The target was the ADF-H domain of twinfilin from Aedes aegypti: GINCPISDPTSQALIDMRRGAYNYLQFRIDLEEEKIHVVNAANIDILKLPSQIPKDHARYHLYLFKHQHEGNHLDSVVFVYSMPGYTCSIRERMMYSSCKGPFSATIEKHGIEITKKIEIDNGEELTEEFIYEELH

The starting design was a 68-residue minibinder: GMTFEEKVKKEMEEEEKILMEEYVEEVEEMKSQGSDAETIKEFSDSMEDLMEDMKKIIVRRVKKRMKQ

Predicted structure:
Amino acid sequence: GINCPISDPTSQALIDMRRGAYNYLQFRIDLEEEKIHVVNAANIDILKLPSQIPKDHARYHLYLFKHQHEGNHLDSVVFVYSMPGYTCSIRERMMYSSCKGPFSATIEKHGIEITKKIEIDNGEELTEEFIYEELH
Amino acid sequence: GMTFEEKVKKEMEEEEKILMEEYVEEVEEMKSQGSDAETIKEFSDSMEDLMEDMKKIIVRRVKKRMKQ
């Protein structure tokens, strides 16, 4: 893996999410700097999650998935790597794949426990049912 | 009918062919822009990471198709 440093606003967004300010963060890698930047921090309904996925760029996402399983309320953080197919350059896709591990470790050092890492190439698949099946 | 493993292998082989073509094109572009050998080597080492992620996507999709 490649260690990609994060920008100060990215670090602050992770802290804010850990503290409950947001249920969704989106990140991009600046390929020339090799640095990770937060590009969105928000509270979004799960029905809006597919619309957050660009069709022409790779991205990382964190989503706090609040759901029920076997009678329990669960708060599961999913880490999503979205890599659109041929509308996204191979250089971009390779960089995100290589930085994914170290960035996941950085997220966890900020106090966010990642329950599941998910890779997708089509944002329309990122539905409530899909995430539930990946977790269970 | 093909097994789960055979379906995954077939889809991986198809994607690997396309990816290799893209990889060769990108390496040639990097060379034409003056990228040094160390930069090109890092790019090549990252290919394995991408292949692993592509396999995860393919595995998930084959499982869904066979479940349906």
């Amino acid at each position: 893996g490649i260690n990609c440093p994060i920008s100060d606003p990215t670090s602050q967004a992770l802290i804010d999410m850990r503290r409950g300010a947001y249920n969704y963060l989106q990140f991009r890698i600046d390929l020339e700097e090799e640095k990770i930047h937060v590009v969105n921090a928000a509270n979004i309904d799960i029905l809006k999650l597919p619309s957050q996925i660009p069709k022409d760029h790779a991205r990382y996402h964190l989503y706090l998935f609040k759901h029920q399983h076997e009678g329990n309320h669960l708060d599961s953080v999913v880490f999503v790597y979205s890599m659109p197919g041929y509308t996204c350059s191979i250089r971009e896709r390779m960089m995100y794949s290589s930085c994914k591990g170290p960035f996941s470790a950085t997220i966890e050092k900020h106090g966010i426990e990642i329950t599941k890492k998910i890779e997708i190439d089509n944002g329309e698949e990122l539905t409530e049912e899909f995430i539930y099946e990946e977790l269970h | 009918g093909m097994t789960f493993e055979e379906k995954v292998k077939k889809e991986m082989e198809e994607e690997e062919k396309i990816l290799m073509e893209e990889y060769v094109e990108e390496v040639e572009e990097m060379k034409s822009q003056g990228s040094d050998a160390e930069t090109i080597k890092e790019f090549s080492d990252s290919m394995e990471d991408l292949m692993e992620d592509m396999k995860k996507i393919i595995v998930r999709r084959v499982k869904k198709r066979m479940k349906q």

The site on the target combined a hydrophobic patch (M83, I90, M94) with a polar border (R93, S97, S98, K100) and an acidic stretch (E119, D121, E134). The binder's first helix lay against target Y86 and I90, while its second ran across the patch to the acidic stretch. All mutations were made in the binder, and residues numbered above 68 belong to the target. Structures and outcomes alike came from a predictive model, and real binding may differ.

## Variant 1

The starting design received K to A at position 7, L to A at position 19 and D to A at position 49. K7 had no stable contact, L19 rested on target I90, and D49 touched S97 and hydrogen-bonded to S98. Predicted binding improved, and this variant became the current lead. A19 only grazed I90, while A49 kept S97 alone and binder L50 reached I90. Removing a partly buried carboxylate may have been worth more than its hydrogen bond.

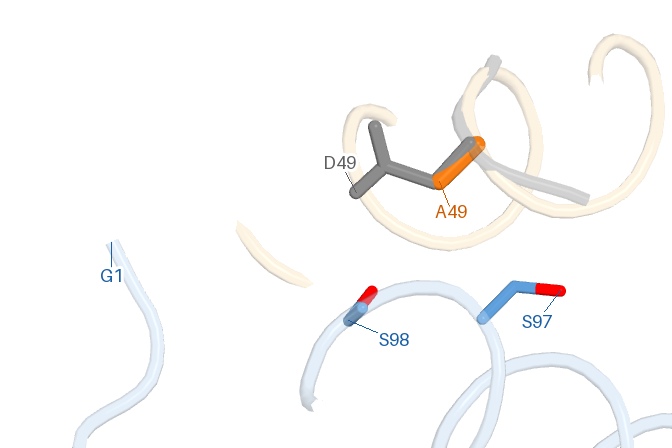
D to A at position 49 beside target S97 and S98, with the old side chain gray, the new one orange and target residues blue. Here and below, any dashes link polar atoms that lie close in one sampled model; the text follows the consensus of the predictions, so the two can differ.

## Variant 2

The mutations were Y to M at position 23, E to M at 26, A to T at 49 and M to I at 54. The old residues met target M94, I90 (lightly), S97 and M83, respectively. Predicted binding was essentially unchanged, so the lead stood. M23 lost M94 and T49 kept S97; small gains and losses possibly cancelled.

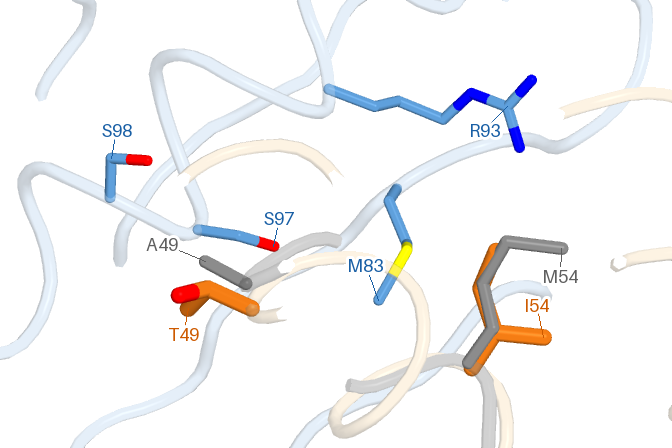
A to T at position 49 and M to I at 54, with target M83, R93, S97 and S98.

## Variant 3

This variant combined I to V at position 18, M to N at 54, K to Y at 56 and I to L at 57. Previously, I18 touched target Y86, M54 touched M83, K56 paired with E119, and I57 spanned E119 to D121. The calculation strongly disfavored it. V18 lost Y86, L57 lost D121, N54 scarcely reached M83 and Y56 could not form the salt bridge, suggesting an accumulation of losses.

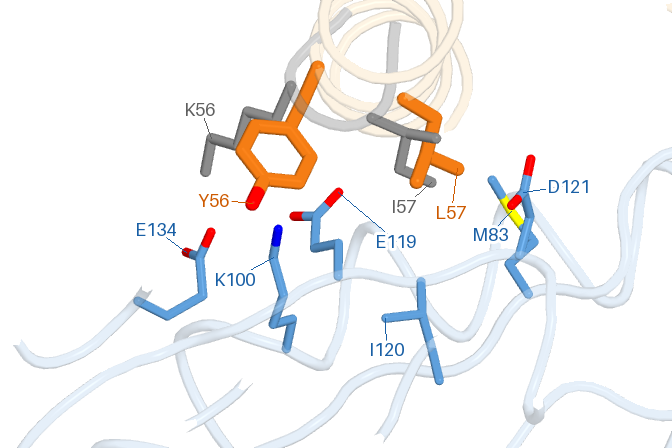
I to L at position 57 and K to Y at 56, near target E119, I120 and D121.

## Variant 4

Next came E to M at position 15, M to V at 47, L to Q at 50 and I to Y at 57. E15 had hydrogen-bonded to target Y86, M47 and L50 had covered the hydrophobic patch, and I57 had lain along E119 to D121. The predicted effect was strongly negative, and the binder could not be placed reliably. A polar glutamine facing the patch was one plausible cause.

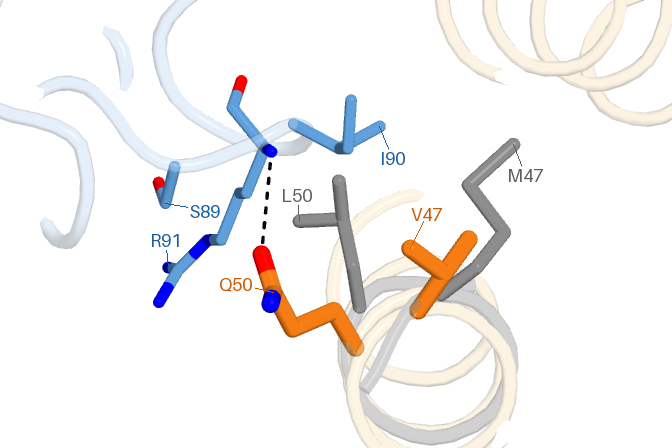
L to Q at position 50 and M to V at 47 near target I90, with the old binder laid onto the new pose.

## Variant 5

The lead received E to M at position 22, S to H at 46 and D to I at 53. E22 had paired with target R93, S46 had hydrogen-bonded to S98, and D53 had bonded to both S97 and K100. The variant underperformed in silico. H46 kept its hydrogen bond and I53 packed broadly, but both salt bridges disappeared, and the added packing probably could not replace them.

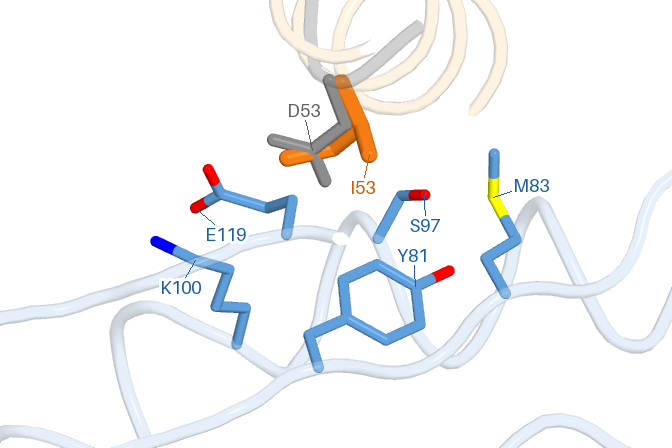
D to I at position 53 among target Y81, M83, S97, K100 and E119.

## Variant 6

Here the mutations were D to S at position 36, E to A at 38, K to S at 56 and K to R at 64. Only K56 had engaged the target, pairing with E119 close to the like charge of K100. The predicted effect was neutral, and the lead was retained. S56 hydrogen-bonded to E119 and R64 brushed E125, so the salt bridge at 56 appeared dispensable.

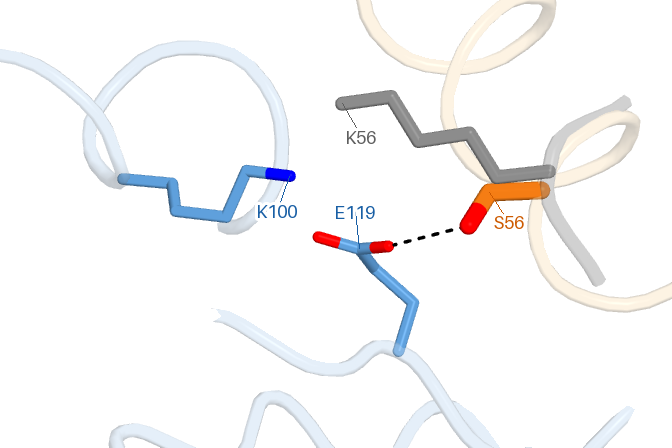
K to S at position 56, with target K100 and E119.

## Variant 7

This variant carried A to H at position 49, D to E at 53 and R to I at 60. A49 had touched target S97, D53 had bonded to S97 and K100, and R60 had linked the E119 backbone with E134. Predicted binding was greatly reduced. H49 reached S98, but E53 lost the S97 hydrogen bond and I60 kept only F130. The missing polar bonds were a likely cause.

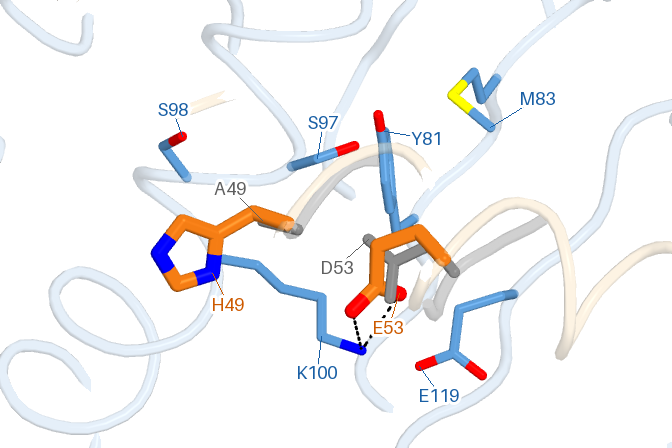
D to E at position 53 and A to H at 49, near target S97, S98 and K100.

## Variant 8

The mutations were E to I at position 15, E to V at 22 and S to V at 46, replacing polar partners of target Y86, R93 and S98, respectively. They were predicted to destabilize the complex severely. No trustworthy pose emerged, so contacts could not explain the result, although β-branched residues generally suit helices poorly.

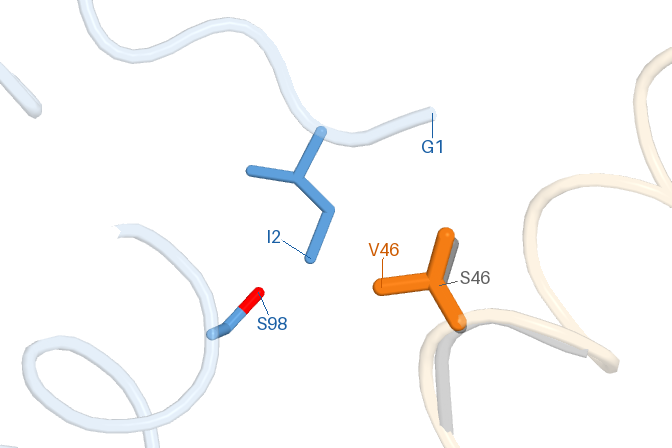
S to V at position 46 near target I2 and S98, with the old binder laid onto the new pose.

## Variant 9

A to T at position 19 was joined by A to S at 49, D to I at 53 and R to Y at 60. The alanines had lain by target I90 and S97, while D53 and R60 had paired with K100 and E134. The variant underperformed badly in silico. T19 and S49 added minor contacts, but I53 and Y60 offered only packing, again suggesting that this surface needed complementary charges.

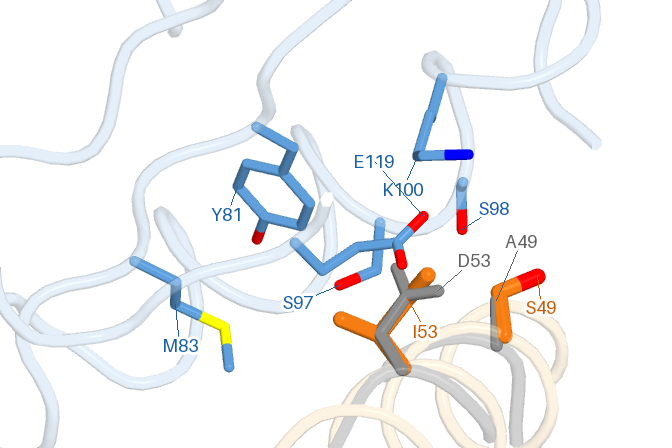
D to I at position 53 and A to S at 49, with target Y81, S97, S98 and K100.

## Variant 10

This variant introduced Y to F at position 23, M to P at 47, L to T at 50 and D to W at 53. The first three old residues had all touched target M94, and D53 had paired with K100. The calculation heavily disfavored the set and gave no dependable pose. Proline may have disrupted the second helix, while threonine would offer the patch less hydrophobic surface.

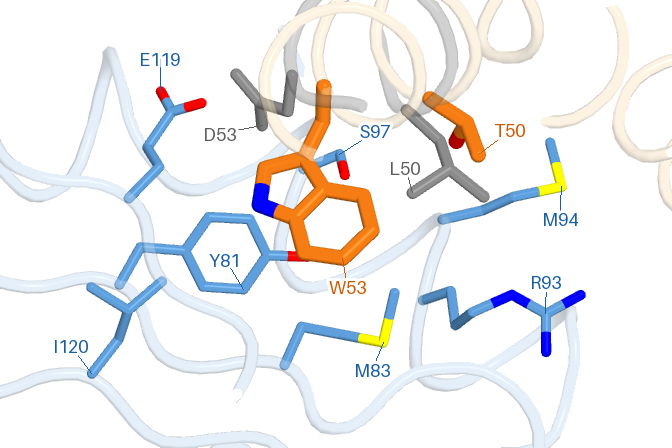
D to W at position 53 and L to T at 50, with target Y81, M83, M94 and S97.

## Variant 11

The lead received Y to I at position 23, M to T at 47, and K to R at both 63 and 64. Y23 had touched target M94, M47 had covered I90 and M94, and neither lysine had a lasting contact. The predicted effect was positive, and this became the current lead. I23 now reached both I90 and M94 as T47 withdrew, R64 formed a salt bridge with E125, and R63 stayed free. Either the repacking or the new charge pair could have been responsible.

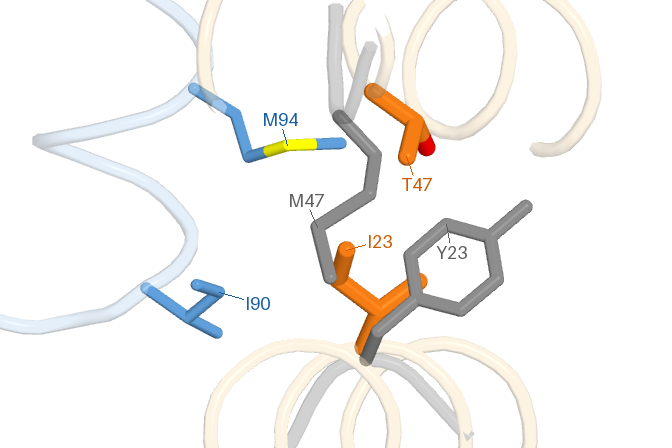
Y to I at position 23 and M to T at 47, against target I90 and M94.

## Variant 12

The mutations were I to Y at position 23, F to W at 43, L to I at 50 and R to K at 61. I23, F43 and L50 had surrounded target M94, and R61 had paired with D121. Predicted binding fell sharply. K61 preserved the salt bridge, but Y23 lost M94, W43 lost R91 and I50 lost M83. The patch seemed sensitive to shape as well as hydrophobicity.

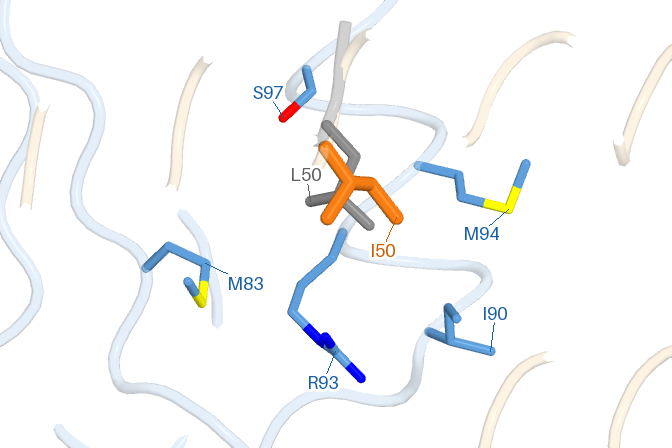
L to I at position 50 among target M83, I90, R93 and M94.

## Variant 13

Next were E to Y at positions 26 and 42, M to V at 54 and R to V at 60. E26 had touched target I90, binder E42 had sat near target E34, M54 had grazed M83, and R60 had paired with E134. The predicted effect was negative. Y26 added R91 and Y42 hydrogen-bonded to target E34, but these gains apparently did not offset the salt bridge lost at V60.

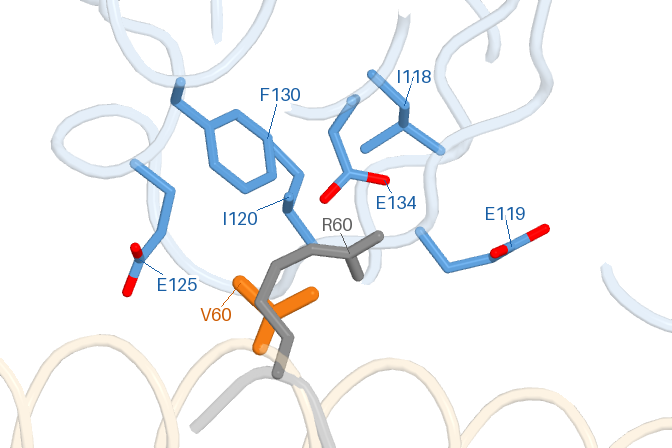
R to V at position 60, with target I118, E125, F130 and E134.

## Variant 14

This variant combined I to T at position 23, K to D at 56, R to Y at 60 and R to H at 64. I23 had covered target I90 and M94, and the basic residues had faced E119, E134 and E125. The mutations were predicted to destabilize the complex greatly, leaving the pose uncertain. Stripping positive charge from opposite an acidic surface was a plausible reason.

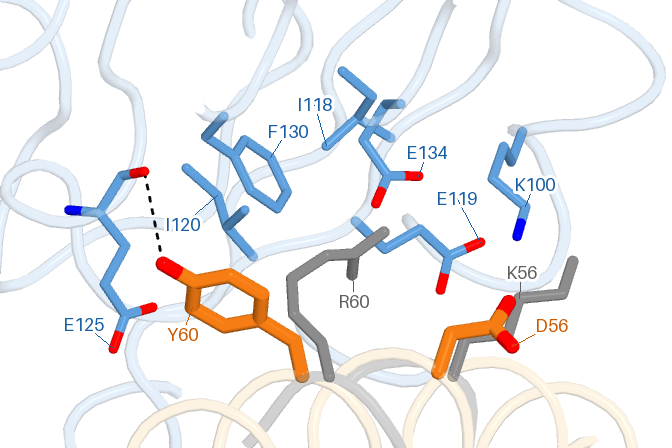
R to Y at position 60 and K to D at 56, with target K100, E119 and E134.

## Variant 15

Three starting residues were restored: A to L at position 19, A to D at 49 and R to K at 63. A19 had grazed target I90, A49 had touched S97, and R63 had no regular partner. The variant underperformed in silico, although L19 regained its I90 packing and D49 its hydrogen bond to S98. This fitted a cost for partly burying aspartate, without isolating it.

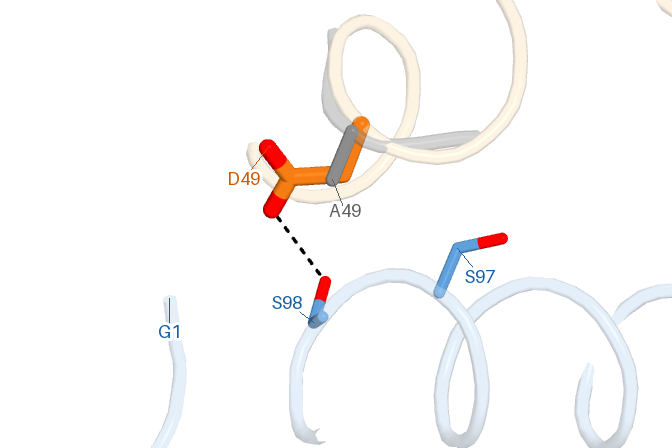
A to D at position 49 beside target S97 and S98.

## Variant 16

The lead received I to Y at position 23, A to D at 49, K to R at 56 and R to K at 64. I23 had touched target I90 and M94, and the others had met S97, E119 and E125, respectively. Predicted binding was reduced. D49 bonded to S98 and R56 paired with E119, but Y23 lost I90 and K64 lost E125. Those losses, or the returning aspartate, probably dominated.

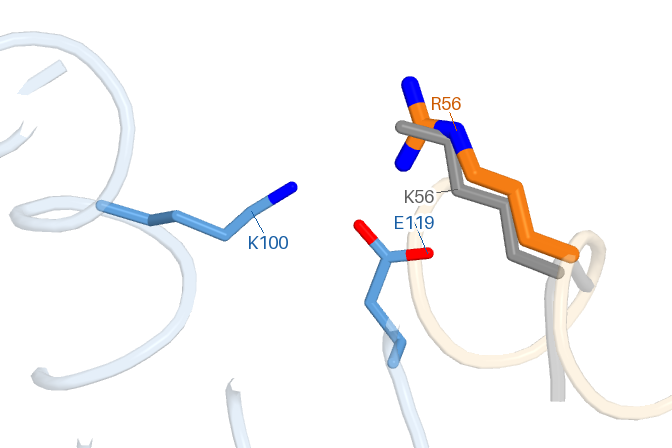
K to R at position 56, with target K100 and E119.

## Variant 17

The mutations were D to S at position 36, S to T at 44, S to A at 46 and K to H at 55. S46 had touched target M94 and hydrogen-bonded to S98, S44 had grazed M94, and the others had no stable contact. The calculation slightly favored this variant, which became the current lead. A46 kept M94 without the hydrogen bond, and no contact was gained. The contacts did not explain the improvement, though alanine's preference for helices may have contributed.

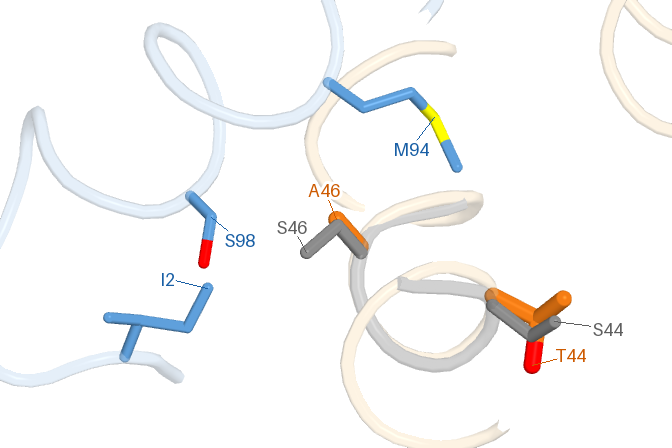
S to A at position 46 and S to T at 44, near target I2, M94 and S98.

## Variant 18

This variant carried I to Y at position 23, K to R at 56, R to K at 60 and R to Y at 64. I23 had covered target I90 and M94, K56 and R64 had touched E119 and E125, and R60 had paired with both E119 and E134. The predicted effect was strongly negative. Y64 kept E125, but Y23 lost I90, R56 left E119 and K60 formed neither salt bridge. Position 60 may therefore have depended on arginine's reach and broad guanidinium group as well as its charge.

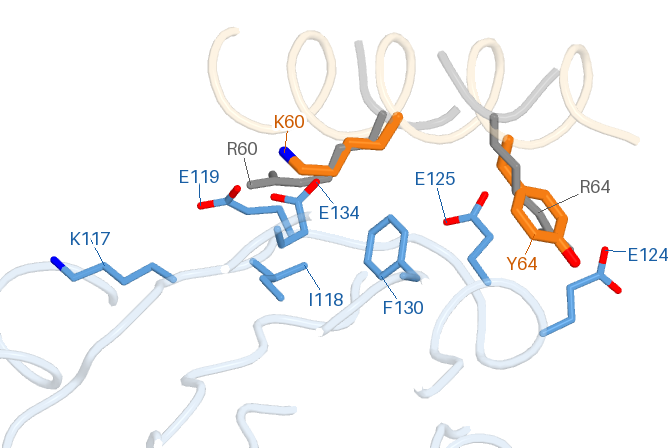
R to K at position 60 and R to Y at 64, with target E119, E125, F130 and E134.

## The resulting design

Variant 17 was the best design, carrying forward the mutations of variants 1 and 11 with its own: GMTFEEAVKKEMEEEEKIAMEEIVEEVEEMKSQGSSAETIKEFTDATEALMEDMHKIIVRRVRRRMKQ

It far outperformed the starting design in silico, and its interface was predicted with confidence.

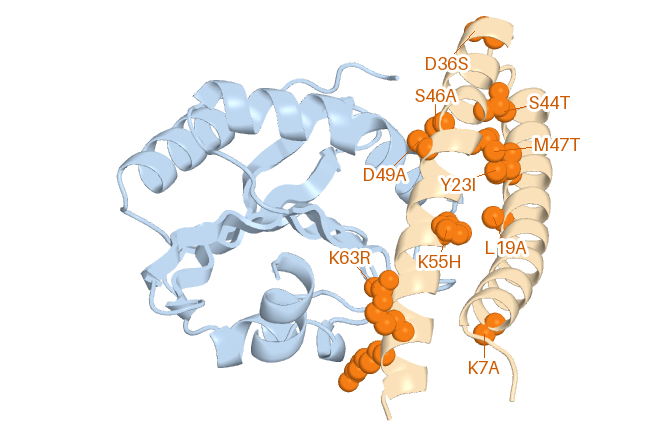
The whole final complex, with the target pale blue, the binder pale orange and side chains that differ from the start as orange spheres.

The predictions favored a closely fitted hydrophobic center, with binder I23, F43 and L50 around target M94 and I57 extending from M83 to D121. Alanine suited neighboring positions 46 and 49, where hydrogen bonds to target S98 were expendable. Around this center they favored complementary charges: binder E22 against target R93, D53 against S97 and K100, R60 against E119 and E134, and R61 and R64 toward D121 and E125.

Because mutations always came in groups, the role of each position remained an inference. Still, every variant that replaced binder E22, L50, D53, I57 or R60 was disfavored, including those with conservative substitutions. The calculations thus argued against polar or reshaped side chains at 50, hydrophobic ones at 53, a return to tyrosine at 23 or aspartate at 49, and giving up the arginine at 60.